Target, the PhoP regulatory network protein YrbL of Pasteurella skyensis: MIYLNNDLFIAQGSRRKCYQHPEDPNICIKIELEDKIRCENRRESRYINKWSDLDLIPISPPIRWIETNLGRGLAFQLIRDYSGEISKGIISYYNQSTINHQVLNNDLNIFKEKILKMPIPVRDLALSNVVYQRLTPNTGRFIIIDGIGKPTFITIKSHTRKKLLESFNNHFPDFT

Starting nanobody, numbered sequentially along its chain: EVQLVESGGGLVQAGGSLRLSCVASGIISRLSVLAWYRQPPGNERDWVATIHESDPHYADSVKGRFTVSRDNAKNTLYLQMNSLEPEDTATYYCWDVIRSIWGQGTLVTVSS

Every structure and binding outcome here is a computer prediction, not a measurement.

## Round 1: Shorter side chains in CDR3

The V97A/S100A variant is predicted to lose much of its affinity for the target. In the starting binder, Val97 rests on target Tyr82 and its backbone hydrogen-bonds to target Gln133, while Ser100 hydrogen-bonds to target Asn26 and Gln77. Alanine shortens the first side chain and removes the hydroxyl of the second. The variant has no reliable placement, so neither change can be singled out. The starting design remains the parent, the best so far.

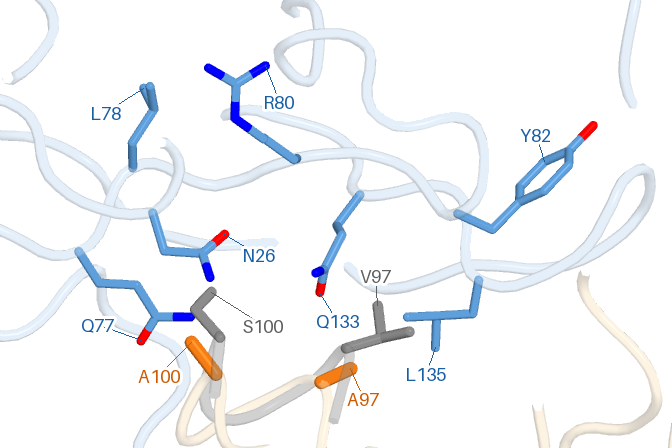
V97A/S100A near target Asn26, Gln77, Tyr82 and Gln133, with old side chains gray, new ones orange and target residues blue. Only one of the repeated predictions is pictured each time, with dashes for its possible hydrogen bonds; the text counts only contacts that most of the models share.

## Round 2: An amide and a ring

The I98Q/S100Y variant's predicted grip on the target is far tighter than before. In CDR3, Gln98 keeps isoleucine's contacts with target Leu135 and Arg141, leaves Leu54, and shifts its backbone hydrogen bond from Gln77 to Arg141. Binder Tyr100 gives up serine's hydrogen bonds, but lies against target Leu54, Gln77 and Ile79 and hydrogen-bonds to Arg141. A ring with a polar tip plausibly suits this partly greasy, partly polar surface. A few contacts elsewhere lapse, but both edits enter the new parent.

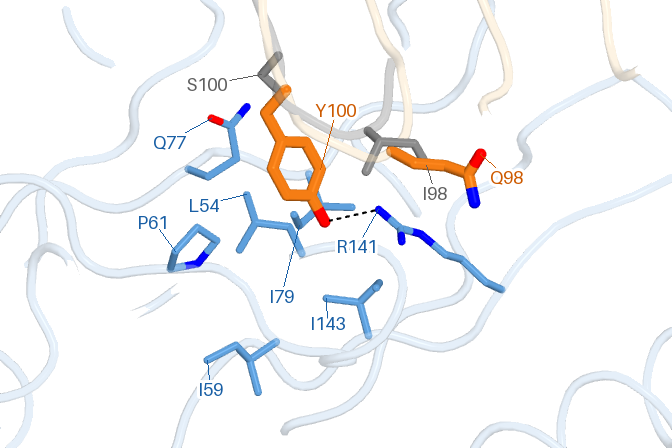
I98Q/S100Y near target Leu54, Gln77, Ile79 and Arg141.

## Round 3: Changes in all three loops

In this model, S29T/H52Y/Y100G appears to leave the binder far worse at binding the target. The parent's Ser29 in CDR1 only grazes target Asp55, and its His52 in CDR2 only grazes target Thr136 and Thr139. Glycine removes the well-connected Tyr100 ring, making it the likeliest reason the binder finds no convincing pose. The parent stays.

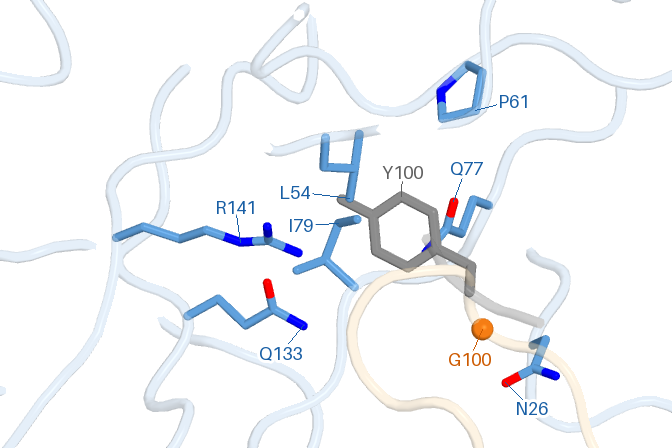
Y100G near target Leu54, Gln77, Ile79 and Arg141.

## Round 4: Three rings replaced

Judged against the parent, the H57F/W95Q/Y100V variant's modelled hold is much looser. Binder His57 in CDR2 touches target Thr136 and Pro137, and Trp95 in CDR3 leans on target Tyr82. Phenylalanine lacks histidine's polar atoms, glutamine lacks tryptophan's broad face, and valine cannot replace the hydrogen bond of binder Tyr100. No dependable complex emerges, and the edits are dropped.

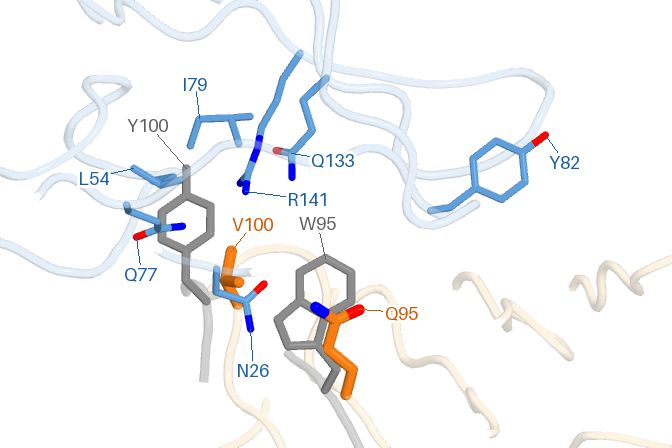
W95Q/Y100V near target Gln77, Ile79, Tyr82 and Arg141.

## Round 5: Positions 33 and 99

Next to the parent, the V33Y/R99N variant is predicted to bind far worse. Binder Val33 in CDR1 meets target Leu135, and Arg99 in CDR3 forms a salt bridge with target Asp55. Tyrosine may crowd the first site, while neutral asparagine cannot supply the charge pair. With the variant's position unresolved, these remain inferences. The parent is kept.

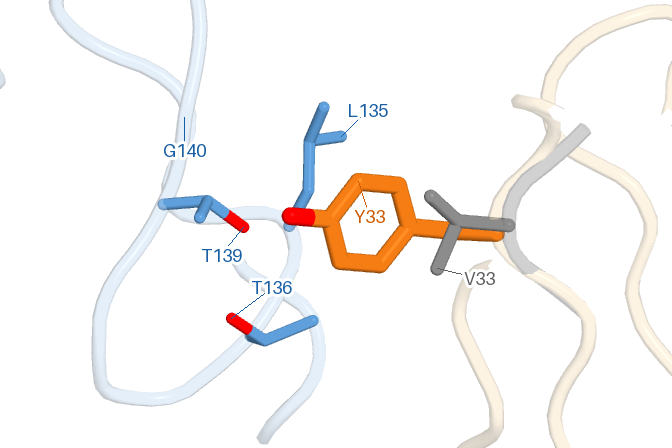
V33Y near target Leu135 and Thr136, with the variant laid onto the parent's pose.

## Round 6: A pair of valines

Predicted binding deteriorates sharply after V33I/V97N. Both binder valines touch target Leu135, and the backbone of Val97 bonds to target Gln133. Isoleucine adds bulk beside that leucine, and asparagine brings a polar amide to a hydrophobic contact. Either could explain why the binder fails to settle on the target, and neither is kept.

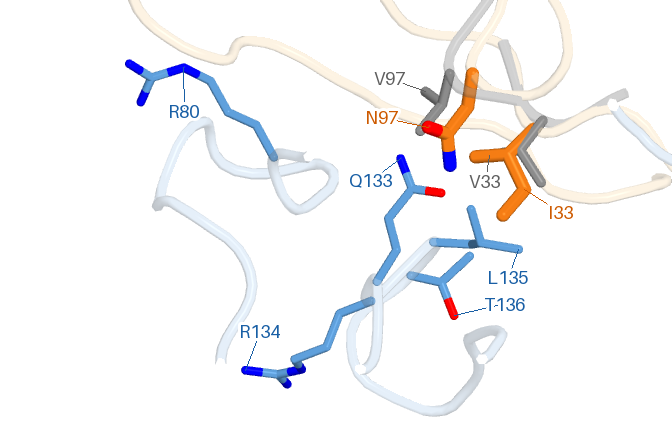
V33I/V97N near target Gln133 and Leu135, overlaid on the parent's pose.

## Round 7: Threonine and asparagine

The V33T/R99N variant is expected to lose a great deal of affinity. Binder Thr33, shaped much like valine, still touches target Leu135. Binder Asn99 loses the salt bridge to target Asp55 and merely brushes target Ser52 and Asp53. The missing charge pair is the visible difference, although a hydroxyl beside leucine may also cost something. The parent stands.

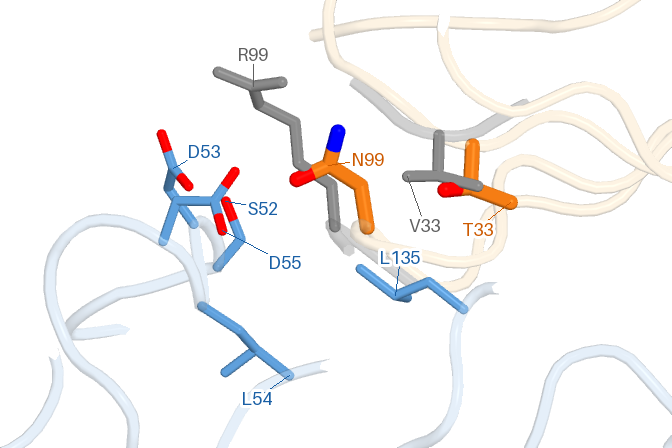
V33T/R99N near target Ser52, Asp53, Asp55 and Leu135.

## Round 8: Charges and a serine

The S29K/H52S/Q98E variant's computed grip is tighter than the parent's. Binder Glu98 keeps glutamine's contacts with target Leu135 and Arg141 and adds a salt bridge to that arginine. Binder Lys29 has no lasting partner, where serine grazed target Asp55, and binder Ser52, like histidine before it, hardly reaches target Thr136. The new charge pair is the most plausible source of the gain, though it is not tested alone. Binder Trp95 also regains contact with target Asp81. All three edits carry forward.

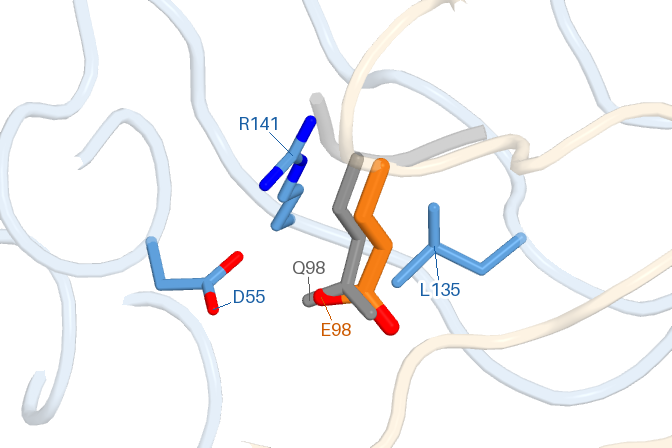
Q98E near target Asp55, Leu135 and Arg141.

## Round 9: Positions 30 and 97

In this model, R30D/V97I appears to leave the binder better at binding the target. Binder Ile97 keeps the backbone bond to target Gln133 and, one carbon larger than valine, reaches target Tyr82 as well as Leu135. In CDR1, Arg30 only skimmed target Asp55, whereas Asp30 hydrogen-bonds to it through the backbone and touches target Leu56, despite bringing two negative charges close.

Binder Arg99 also gains contact with target Leu56, and Tyr100 gains a hydrogen bond to the backbone of target Ile59. A snugger overall fit may outweigh the repulsion. This variant becomes the parent.

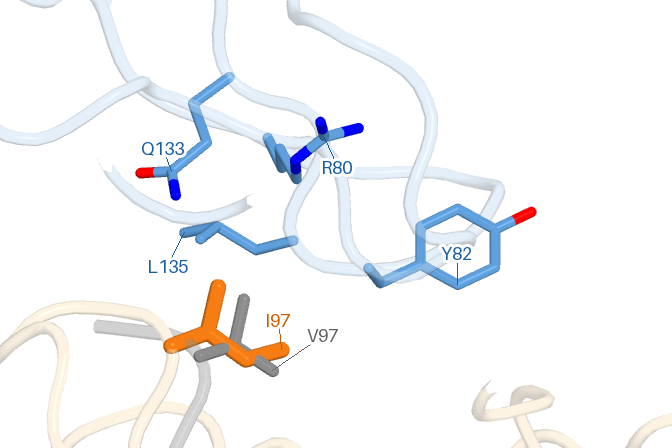
V97I near target Tyr82, Gln133 and Leu135.

## Round 10: Arginines and a serine

Judged against the parent, the S32R/I97R/Y100S variant's predicted hold is far looser. Binder Ser32 in CDR1 has only a glancing contact with target Leu56, but Ile97 and Tyr100 are deeply involved. Arginine puts a long, charged chain where isoleucine meets target Tyr82 and Leu135, and serine removes the ring lying on target Pro61, Gln77 and Ile79. No trustworthy pose results, and the parent stays.

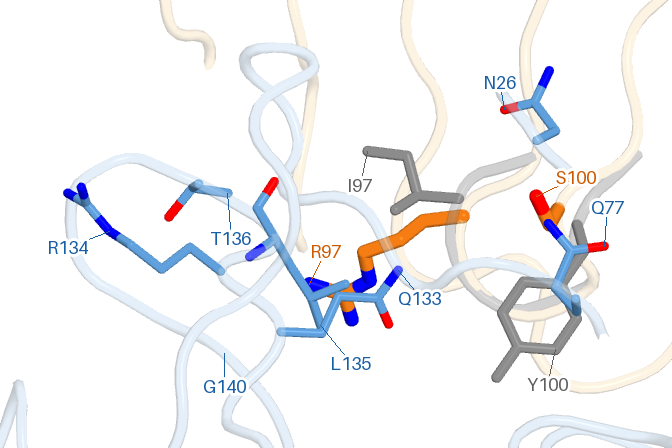
I97R/Y100S near target Gln77, Gln133 and Leu135, superimposed on the parent's pose.

## Round 11: Positions 95 and 97

Next to the parent, the W95E/I97V variant is computed to bind much worse. Binder Trp95 covers target Arg80, Asp81 and Tyr82, and glutamate replaces that flat surface with a negative charge near an aspartate. Binder Val97 was tolerated in earlier parents, so losing the tryptophan more likely explains why no clear binding mode remains. Both edits are discarded.

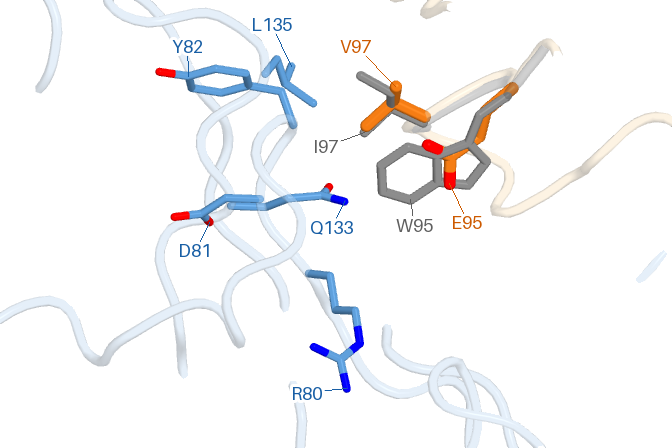
W95E/I97V near target Arg80, Asp81, Tyr82 and Leu135, laid onto the parent's pose.

## Round 12: Positions 29, 50 and 97

Modelled binding falls steeply after K29R/T50L/I97A. In this parent, Lys29 touches target Asp55, and arginine would preserve its charge. Binder Thr50 in CDR2 sits at the fringe of target Tyr82, Leu135 and Thr136, where leucine adds bulk. Alanine strips away most of the hydrophobic side chain of binder Ile97 and, as in round 1, accompanies an uncertain placement. The parent is unchanged.

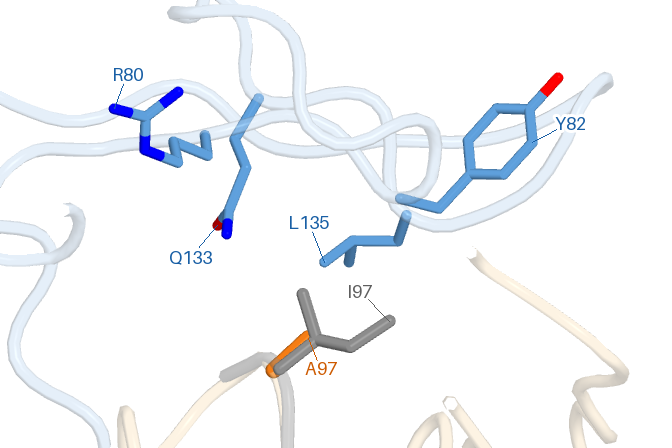
I97A near target Tyr82, Gln133 and Leu135.

## Round 13: Two acids exchanged

The D30N/E98I variant is predicted to lose affinity for the target. Binder Ile98 still touches target Leu135 and Arg141, keeps the backbone bond and reaches target Asp55, but cannot form the salt bridge. Binder Asn30 escapes the repulsion from target Asp55, yet loses aspartate's contacts with Asp55 and Leu56. Binder Arg99 also leaves target Leu56, while Tyr100 picks up Leu54. Both edited sites give something up, and neither edit is retained.

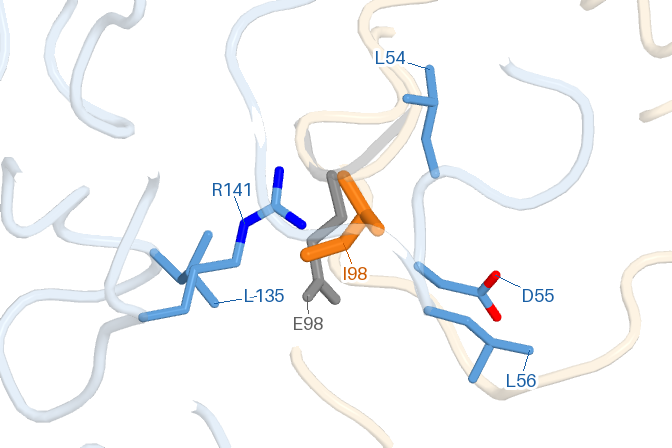
E98I near target Asp55, Leu135 and Arg141.

## Round 14: Asparagine and lysine in CDR3

The E98N/Y100K variant's modelled grip is far looser than before. Both of the parent's residues bond to target Arg141, and neither replacement does. The binder adopts a different pose, with Asn98 hydrogen-bonding to the backbone of target Leu78, and Lys100 lying against target Pro25, Gly84 and the like-charged Arg80. This suggests that the bonds to the target's Arg141 help orient CDR3. The parent is kept.

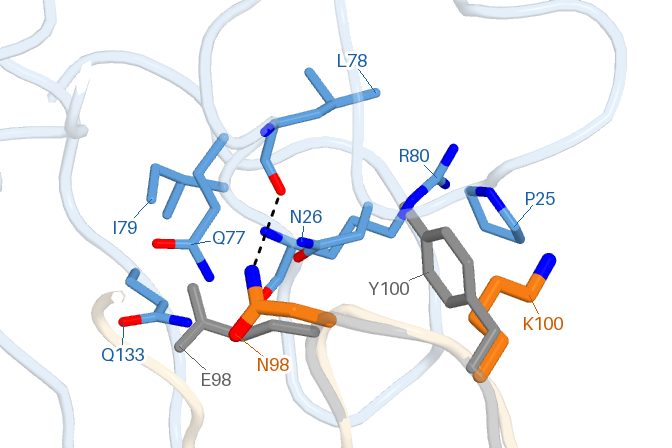
E98N/Y100K near target Pro25, Leu78 and Arg80, with the parent laid onto the new pose.

## Round 15: Glutamate and histidine

In this model, D30E/R99H appears to make the binder much worse at binding the target. Binder Glu30, longer than aspartate, loses the backbone bond to target Asp55 and scarcely reaches Leu56. Binder His99 touches target Asp53 and Leu56 and bonds to the Asp53 backbone, but the salt bridge to Asp55 is gone. Binder Ile97 also loses its bond to target Gln133, and Glu98 its salt bridge to target Arg141, so the disturbance seems to spread along CDR3. The edits are dropped.

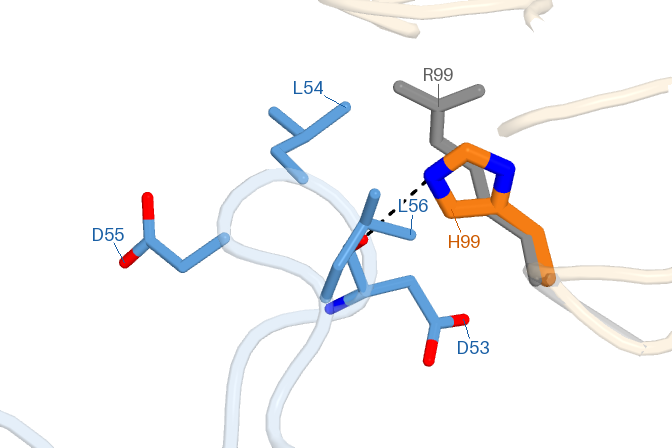
R99H near target Asp53, Asp55 and Leu56.

## Round 16: Positions 32, 50 and 99

Judged against the parent, the S32A/T50F/R99N variant's expected hold is much weaker. Binder Ser32 and Thr50 make only marginal contacts, though phenylalanine could crowd target Tyr82 and Leu135. Asparagine again removes the charge that binder Arg99 presents to target Asp55. The model cannot place the variant with any certainty, and the parent stays.

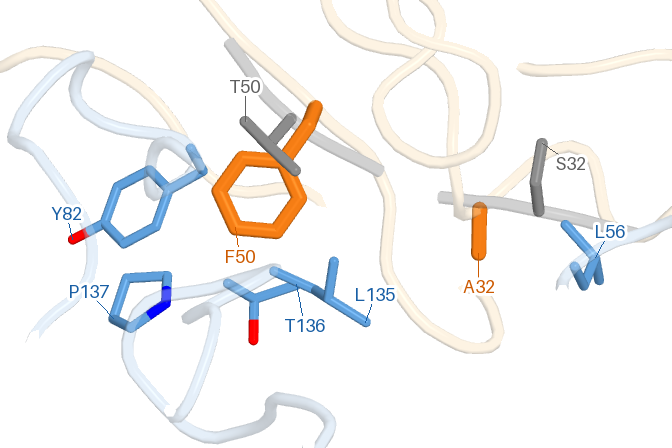
S32A/T50F near target Leu56, Tyr82 and Leu135, overlaid on the parent's pose.

## Round 17: Positions 31 and 98

Next to the parent, the L31N/E98W variant is predicted to bind far worse. In CDR1, Asn31 loses leucine's faint contact with target Leu56. Binder Trp98 keeps the contacts with target Leu135 and Arg141 and adds a hydrogen bond to Asp55, but forfeits the salt bridge. Binder Lys29 now pairs with target Asp55, while Asp30 loses its contacts. The new bonds apparently do not repay these losses, and neither edit is kept.

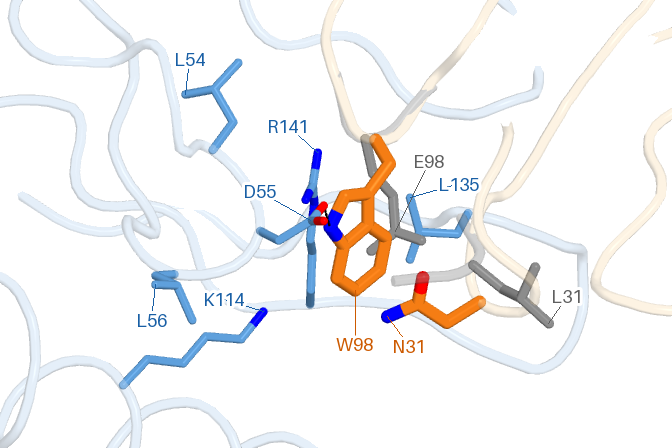
L31N/E98W near target Asp55, Leu56, Leu135 and Arg141.

## Round 18: Tyrosine and serine

Computed binding deteriorates greatly after V33Y/Y100S. Tyrosine puts a large ring where binder Val33 meets target Leu135, while serine removes the ring and hydroxyl with which binder Tyr100 reaches target Ile59 and Arg141. The starting design docked with Ser100, so crowding at position 33 may contribute to the lack of a credible pose. The parent stands.

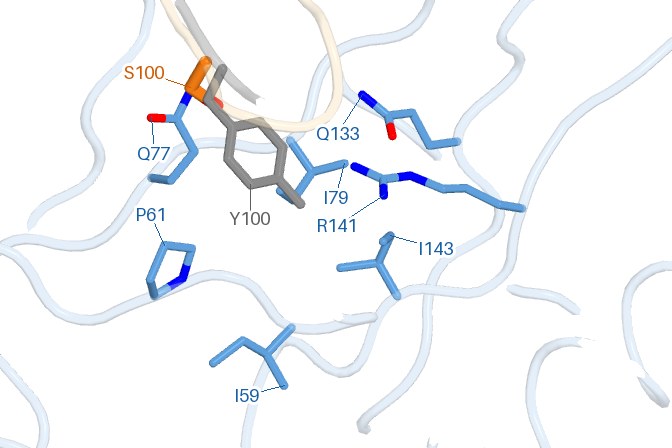
Y100S near target Ile59, Pro61, Ile79 and Arg141, superimposed on the parent's pose.

## What the predictions favor

The best design comes from round 9 and carries S29K/R30D/H52S/V97I/I98E/S100Y. It has a confidently modelled interface and is predicted to bind far better than the starting nanobody.

Its sequence: EVQLVESGGGLVQAGGSLRLSCVASGIIKDLSVLAWYRQPPGNERDWVATISESDPHYADSVKGRFTVSRDNAKNTLYLQMNSLEPEDTATYYCWDIERYIWGQGTLVTVSS

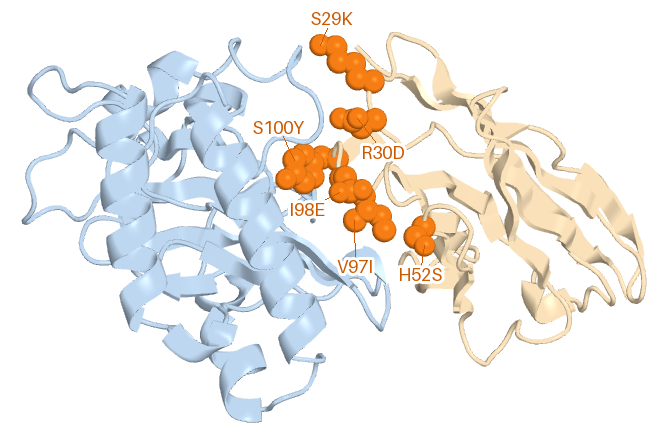
The whole final complex, with the target pale blue, the binder pale orange and side chains that differ from the start as orange spheres.

Because edits always came in groups, each preference is an inference. The binder's CDR3 carries most of the interface. The predictions favor a broad aromatic, Trp95, over target Arg80 to Tyr82, and a branched hydrophobe, Ile97, against target Tyr82 and Leu135. They favor an acid, Glu98, facing target Arg141, and a base, Arg99, facing target Asp55. Binder Tyr100 supplies a ring for target Pro61, Gln77 and Ile79, along with hydrogen bonds to Arg141 and the Ile59 backbone.

Around this core, they favor compact Val33 beside target Leu135 and Asp30 near target Leu56. The binder's His57 meets target Thr136 and Pro137, while its framework residues Tyr37 and Trp47, never varied, engage the target's Tyr82 loop.

The changes to avoid in the binder are those that remove either CDR3 salt bridge, replace the rings at 95 or 100, put alanine or a polar residue at 97, or add bulk at 33 or 50.